# Fitting a nanobody to the helical face of YoeB

How do you grip a surface that is both greasy and charged? On this face of the endoribonuclease YoeB from Pleurocapsales, phenylalanines and leucines lie among arginines and acidic side chains. A binder has to cover the nonpolar parts while leaving each charge either a partner or access to water.

The target: MSRAVVFDRQFRDDLRWWFRKDKKISDRILNLVEATIADPFTGIGKPEHLKYFPGSRWSRRINQEHRLVYQVSDHKIVFLQCRYHY

The starting nanobody: QVQLQESGGGLVQAGGSLRLTCALSERTYGILTLGWFRQPPGKEREFVASLLTRLGRTHYTDSVKGRFTISRDNAENTLYLQMNSLKTEDTAVYYCAAAIVFPNVEEGDYDYWGQGTQVTVSS

All structures here are computed, and each mutation's effect is inferred from those models rather than measured. Each step mutates the best design so far and is compared with it. Mutations are always in the binder, and numbering runs sequentially along each chain, not by an antibody scheme.

## The rim of the site

Q: Does R57->I, in CDR2, damage the interface?

A: No, binding likely holds. The arginine only grazes the target's R3 and V5, while isoleucine rests against V5, on a strand. The added nonpolar contact brings no clear gain, so R57 stays.

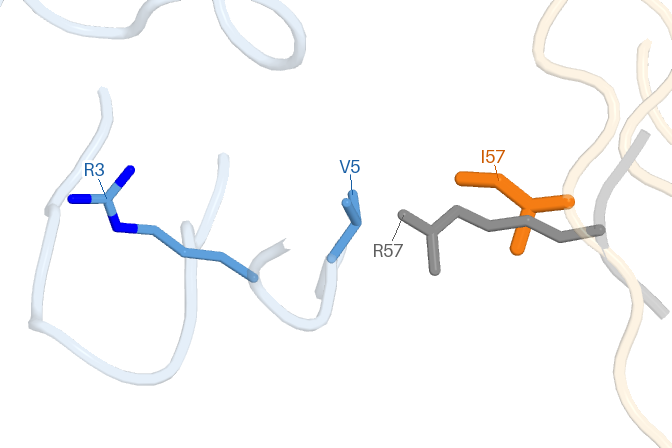
R57->I near target R3 and V5, with the old side chain in gray, the new in orange and target residues in blue. Only one of the repeated predictions is pictured each time, with dashes for its possible hydrogen bonds; the text counts only contacts that most of the models share.

Q: Does D109->L, in CDR3, hurt binding?

A: No, predicted binding is essentially unchanged. Leucine gives up salt bridges to target R9 and R12 and a backbone hydrogen bond to R16, and binder Y29 loses some contact too. Water may compensate for such charge pairs when they break. D109 stays.

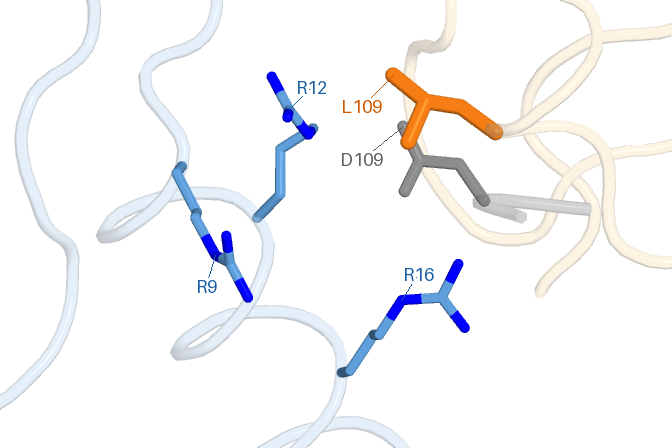
D109->L with target R9, R12 and R16.

Q: Which way does L55->Y, in CDR2, shift affinity?

A: Neither way; affinity is likely unchanged. Tyrosine keeps leucine's packing on the target's helical E34 and I37, reaches V33 and hydrogen-bonds to the backbone of L30. There seems to be room for a ring but little reward, and leucine remains.

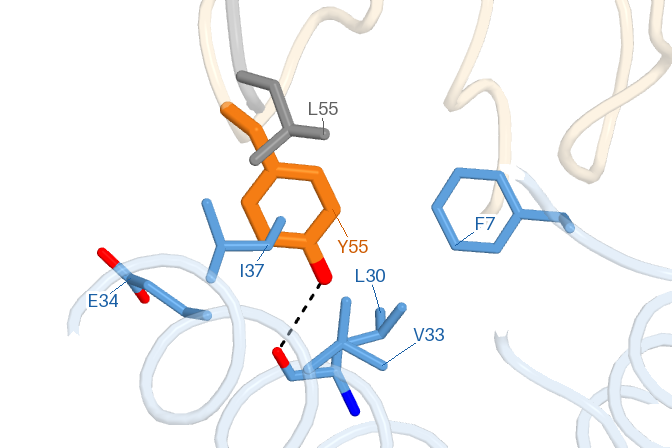
L55->Y with target F7, L30, V33, E34 and I37.

Q: Does Y29->F, in CDR1, disrupt association?

A: No, association is predicted to be unaffected. The ring still lies on target F19 and K23, but without the hydroxyl its hydrogen bonds to D27 disappear. They appear dispensable here, though tyrosine is kept.

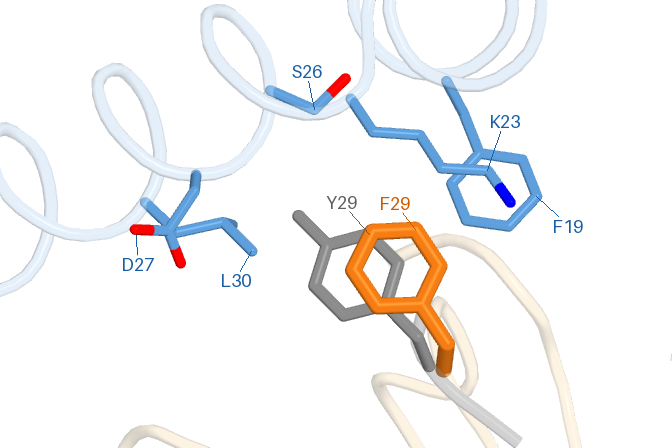
Y29->F with target F19, K23, S26, D27 and L30.

## CDR3 against the helices

Q: Does V101->G damage the interface?

A: No, it likely benefits binding a great deal. Valine leans on target R12 and R16, whereas glycine just brushes L15 and F19. Binder I100 gains a backbone hydrogen bond to R16 and L55 reaches target F7, although Y29 loses its bond to the D27 backbone. Removing the side chain may let the loop settle more snugly. This becomes the best design so far.

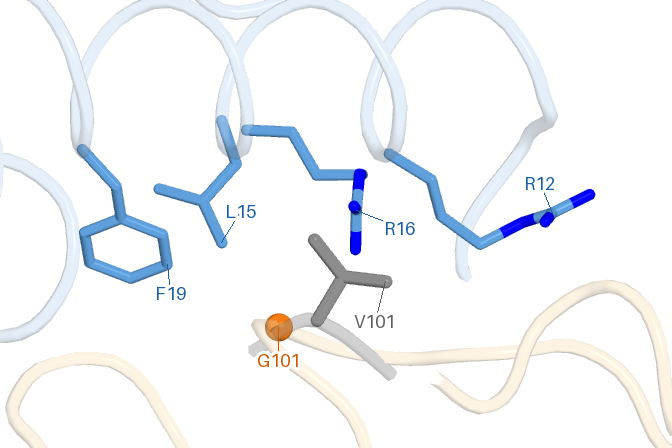
V101->G with target R12, L15, R16 and F19.

Q: Does F102->G hurt binding?

A: Yes, predicted binding suffers severely. The phenylalanine sits among target F7, F11, L15 and L30, and with glycine the binder can no longer be placed reliably. Burying a ring in that nonpolar cluster probably anchors the complex. F102 stays.

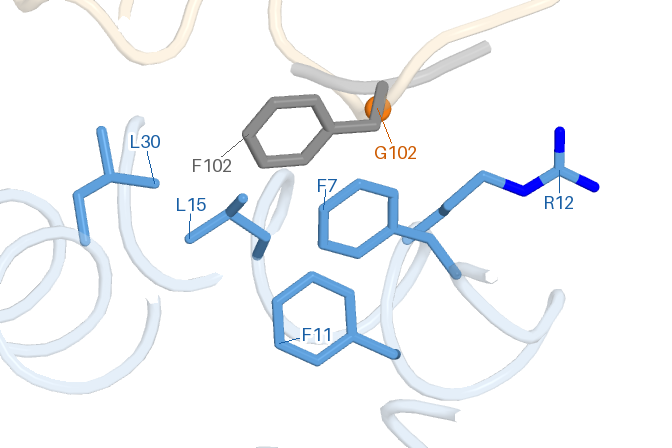
F102->G with target F7, F11, R12, L15 and L30.

## CDR2 and CDR1 on the flanks

Q: In which direction does L55->A move affinity?

A: Downward; affinity likely drops sharply. Leucine now covers target F7 and I37, while alanine makes no lasting contact, and binder R57 loses its hold on R3 and V5. Since tyrosine was tolerated earlier, the position seems to need hydrophobic bulk. Leucine is retained.

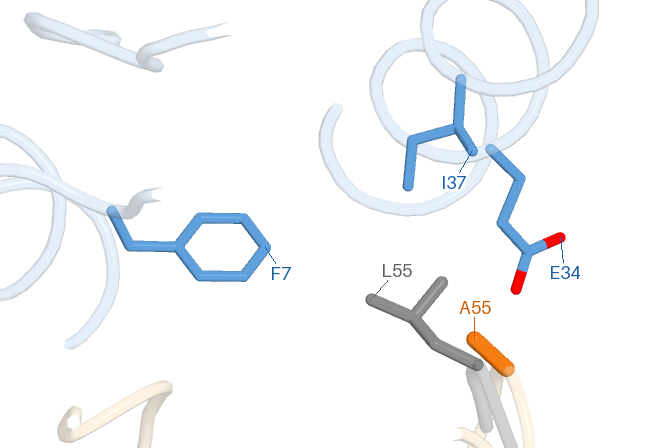
L55->A with target F7, E34 and I37.

Q: Does G30->V, in CDR1, disrupt association?

A: Yes, the modelled association weakens. Valine presses on target F19, which glycine hardly reaches. But binder Y29 loses hydrogen bonds to D27 and the K23 backbone, and L55 leaves F7. The branched side chain may nudge the binder out of position, so G30 stays.

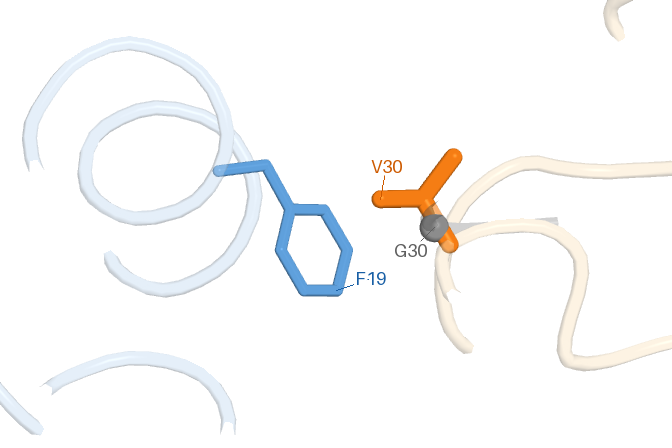
G30->V beside target F19.

Q: Does Y29->G damage the interface?

A: Yes, binding likely suffers badly. Glycine replaces none of tyrosine's packing on target F19 and K23, nor its hydrogen bonds to D27 and the K23 backbone. Given the earlier tolerance of phenylalanine, the ring is probably the greater loss. Y29 stays.

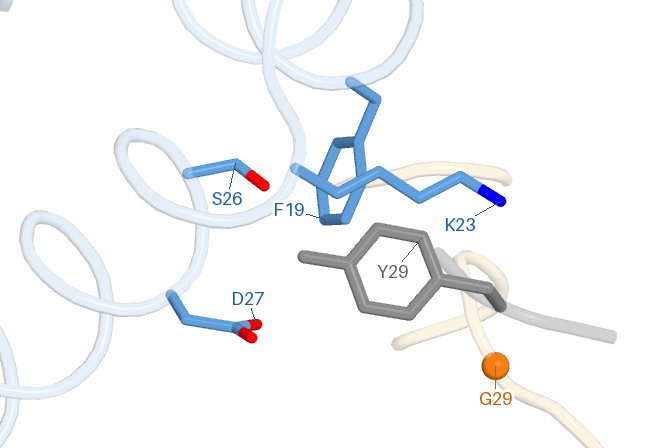
Y29->G with target F19, K23, S26 and D27.

Q: Does Y29->W hurt binding?

A: Yes, it is predicted to hurt. Tryptophan covers target F19 and K23 and extends to S26, and binder R54 gains a salt bridge to D27, but tyrosine's hydrogen bonds go. The contacts don't fully explain the decline; the larger ring may fit less well. Tyrosine remains.

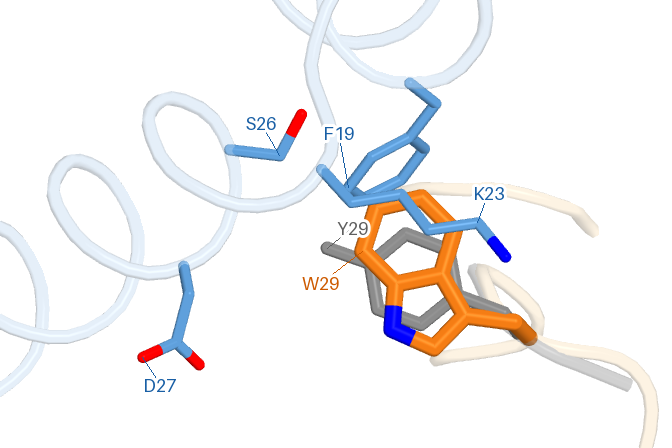
Y29->W with target F19, K23, S26 and D27.

Q: Which way does R54->F, in CDR2, shift affinity?

A: Neither way; predicted affinity is about the same. Phenylalanine packs against target L30 and E34 as arginine does, without the hydrogen bond to N31 or the salt bridge to E34. Those polar links seem to add little, and R54 is left in place.

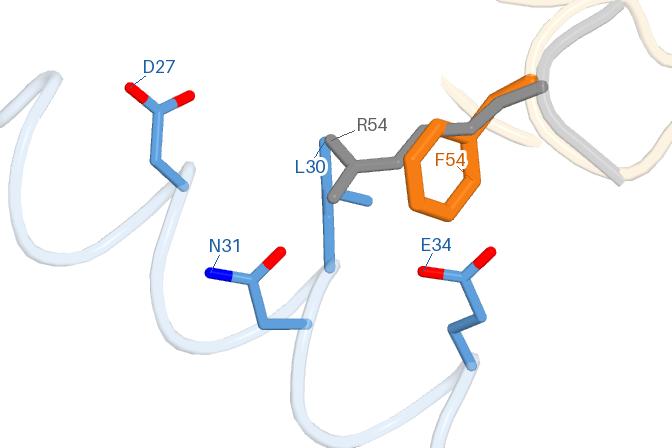
R54->F with target D27, L30, N31 and E34.

## Around the target's arginines and F19

Q: Does D111->T, in CDR3, disrupt association?

A: Yes, association is expected to weaken. Aspartate forms a salt bridge with the target's helical R16, and neutral threonine finds no steady partner. This charge pair appears to matter more than those of D109, so D111 stays.

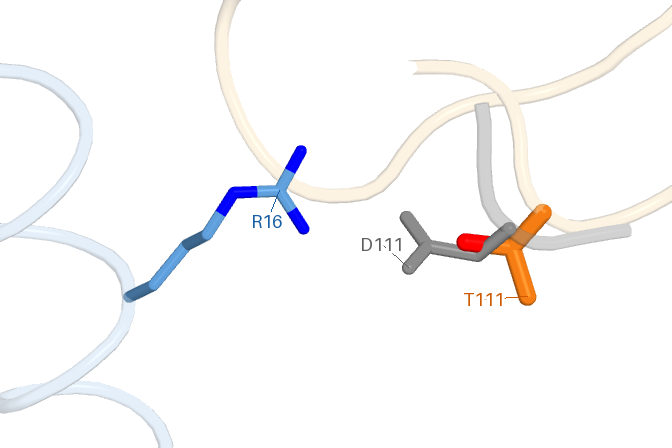
D111->T near target R16.

Q: Does P103->A, in CDR3, damage the interface?

A: No, it likely benefits binding. Proline only skims target R12, and alanine skims R12 and F7. Next door, however, binder F102 gains a backbone hydrogen bond to R12 and packs against V33. Elsewhere, binder L55 trades F7 for E34, L32 leaves F19, and Y29 loses its bond to the K23 backbone. Releasing proline's constraint may let F102 seat better. Alanine joins G101 in the best design so far.

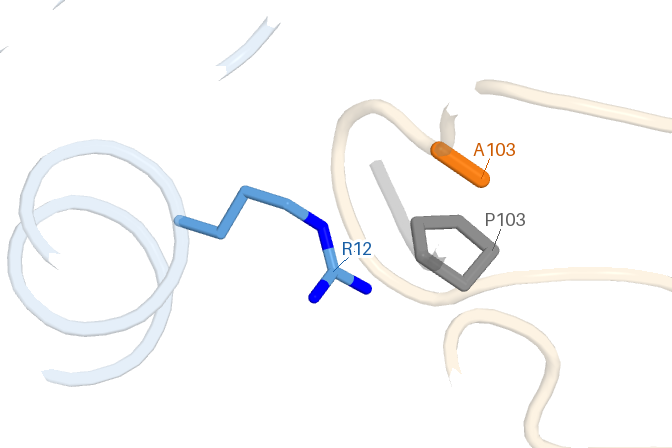
P103->A beside target R12.

Q: Does G30->A hurt binding?

A: No, computed binding is essentially unchanged. The methyl group firms up glycine's faint contact with target F19, without the losses seen with valine. A small side chain apparently fits, but glycine is kept.

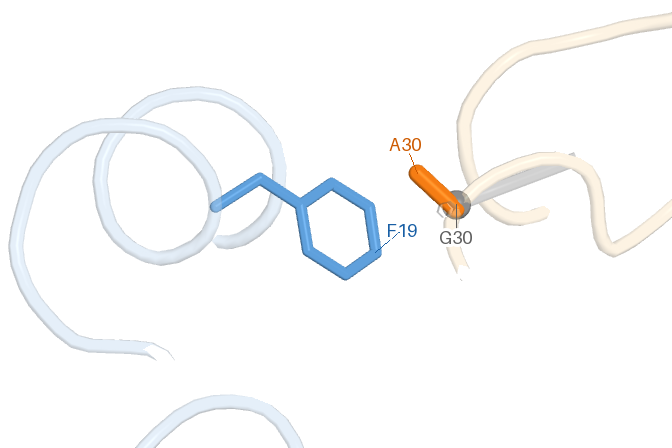
G30->A beside target F19.

Q: In which direction does G101->R move affinity?

A: Downward; affinity likely plummets. Glycine lies lightly against target L15 and F19, while arginine leaves the model with no dependable binding arrangement. Crowding and repulsion from target R12 and R16 are both plausible causes. G101 stays.

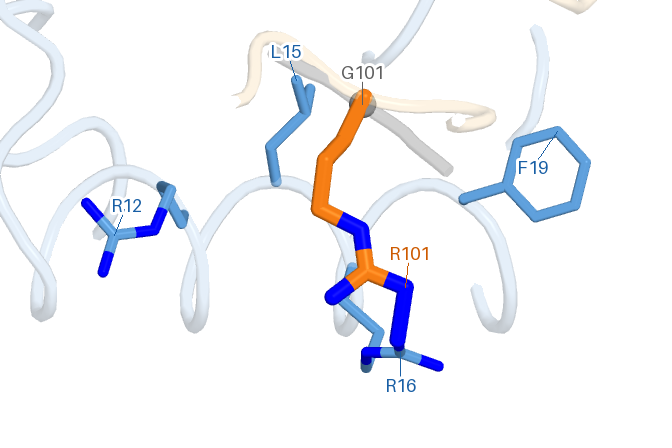
G101->R with target R12, L15, R16 and F19.

Q: Does G101->D disrupt association?

A: Yes, predicted association weakens. Aspartate forms salt bridges with target R12 and R16, but binder I100 loses its backbone hydrogen bond to R16 and Y29 slips off F19. Valine, arginine and aspartate all trail glycine, suggesting that space here matters more than matching charge. Glycine remains.

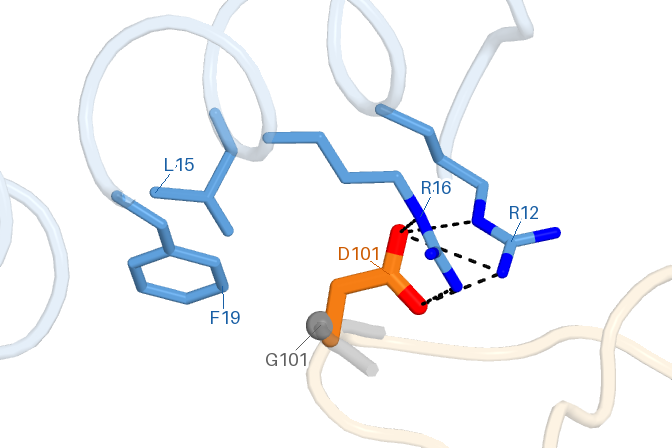
G101->D with target R12, L15, R16 and F19.

## CDR2 beside N31 and E34

Q: Does R54->N damage the interface?

A: No, binding likely holds. Asparagine keeps none of arginine's contacts with target L30, N31 and E34. Binder Y29 also loses its bond to D27, and L55 its packing on I37. The contacts don't explain this tolerance, but it agrees with the phenylalanine result. R54 stays.

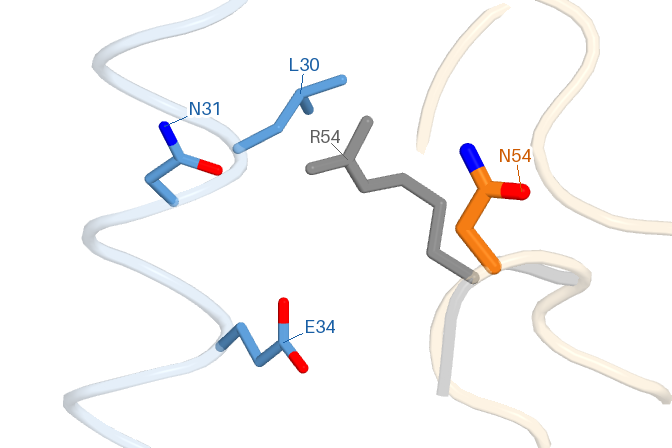
R54->N with target L30, N31 and E34.

## What this face of YoeB wants

The best design overall carries V101->G and P103->A. It is predicted to bind far better than the start, with a confidently modelled interface.

Its sequence: QVQLQESGGGLVQAGGSLRLTCALSERTYGILTLGWFRQPPGKEREFVASLLTRLGRTHYTDSVKGRFTISRDNAENTLYLQMNSLKTEDTAVYYCAAAIGFANVEEGDYDYWGQGTQVTVSS

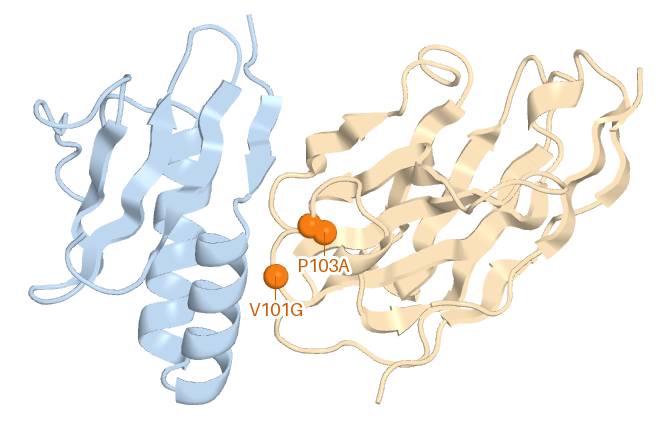
The final complex, with the target in pale blue, the binder in pale orange and side chains that differ from the start as orange spheres.

The predictions favor a hydrophobic core with support on either side. Binder F102 fills the cluster formed by target F7, F11, L15, L30 and V33. Position 55 needs a bulky side chain, leucine or tyrosine, near target I37. Position 29 prefers a tyrosine or phenylalanine ring against target F19 and K23. Among the charge pairs, the one to preserve is binder D111 with target R16, while positions 54, 57 and 109 tolerate the replacements tried.

The models also favor a small-sided, flexible loop around the anchor, with glycine at 101 and alanine at 103, where the neighboring backbone hydrogen-bonds to target R16 and R12. Avoid stripping the side chains at 29, 55 or 102, enlarging 29 to tryptophan, or going from glycine or alanine to valine at 30. At 101, avoid adding bulk, even to gain a salt bridge, and especially a positive charge.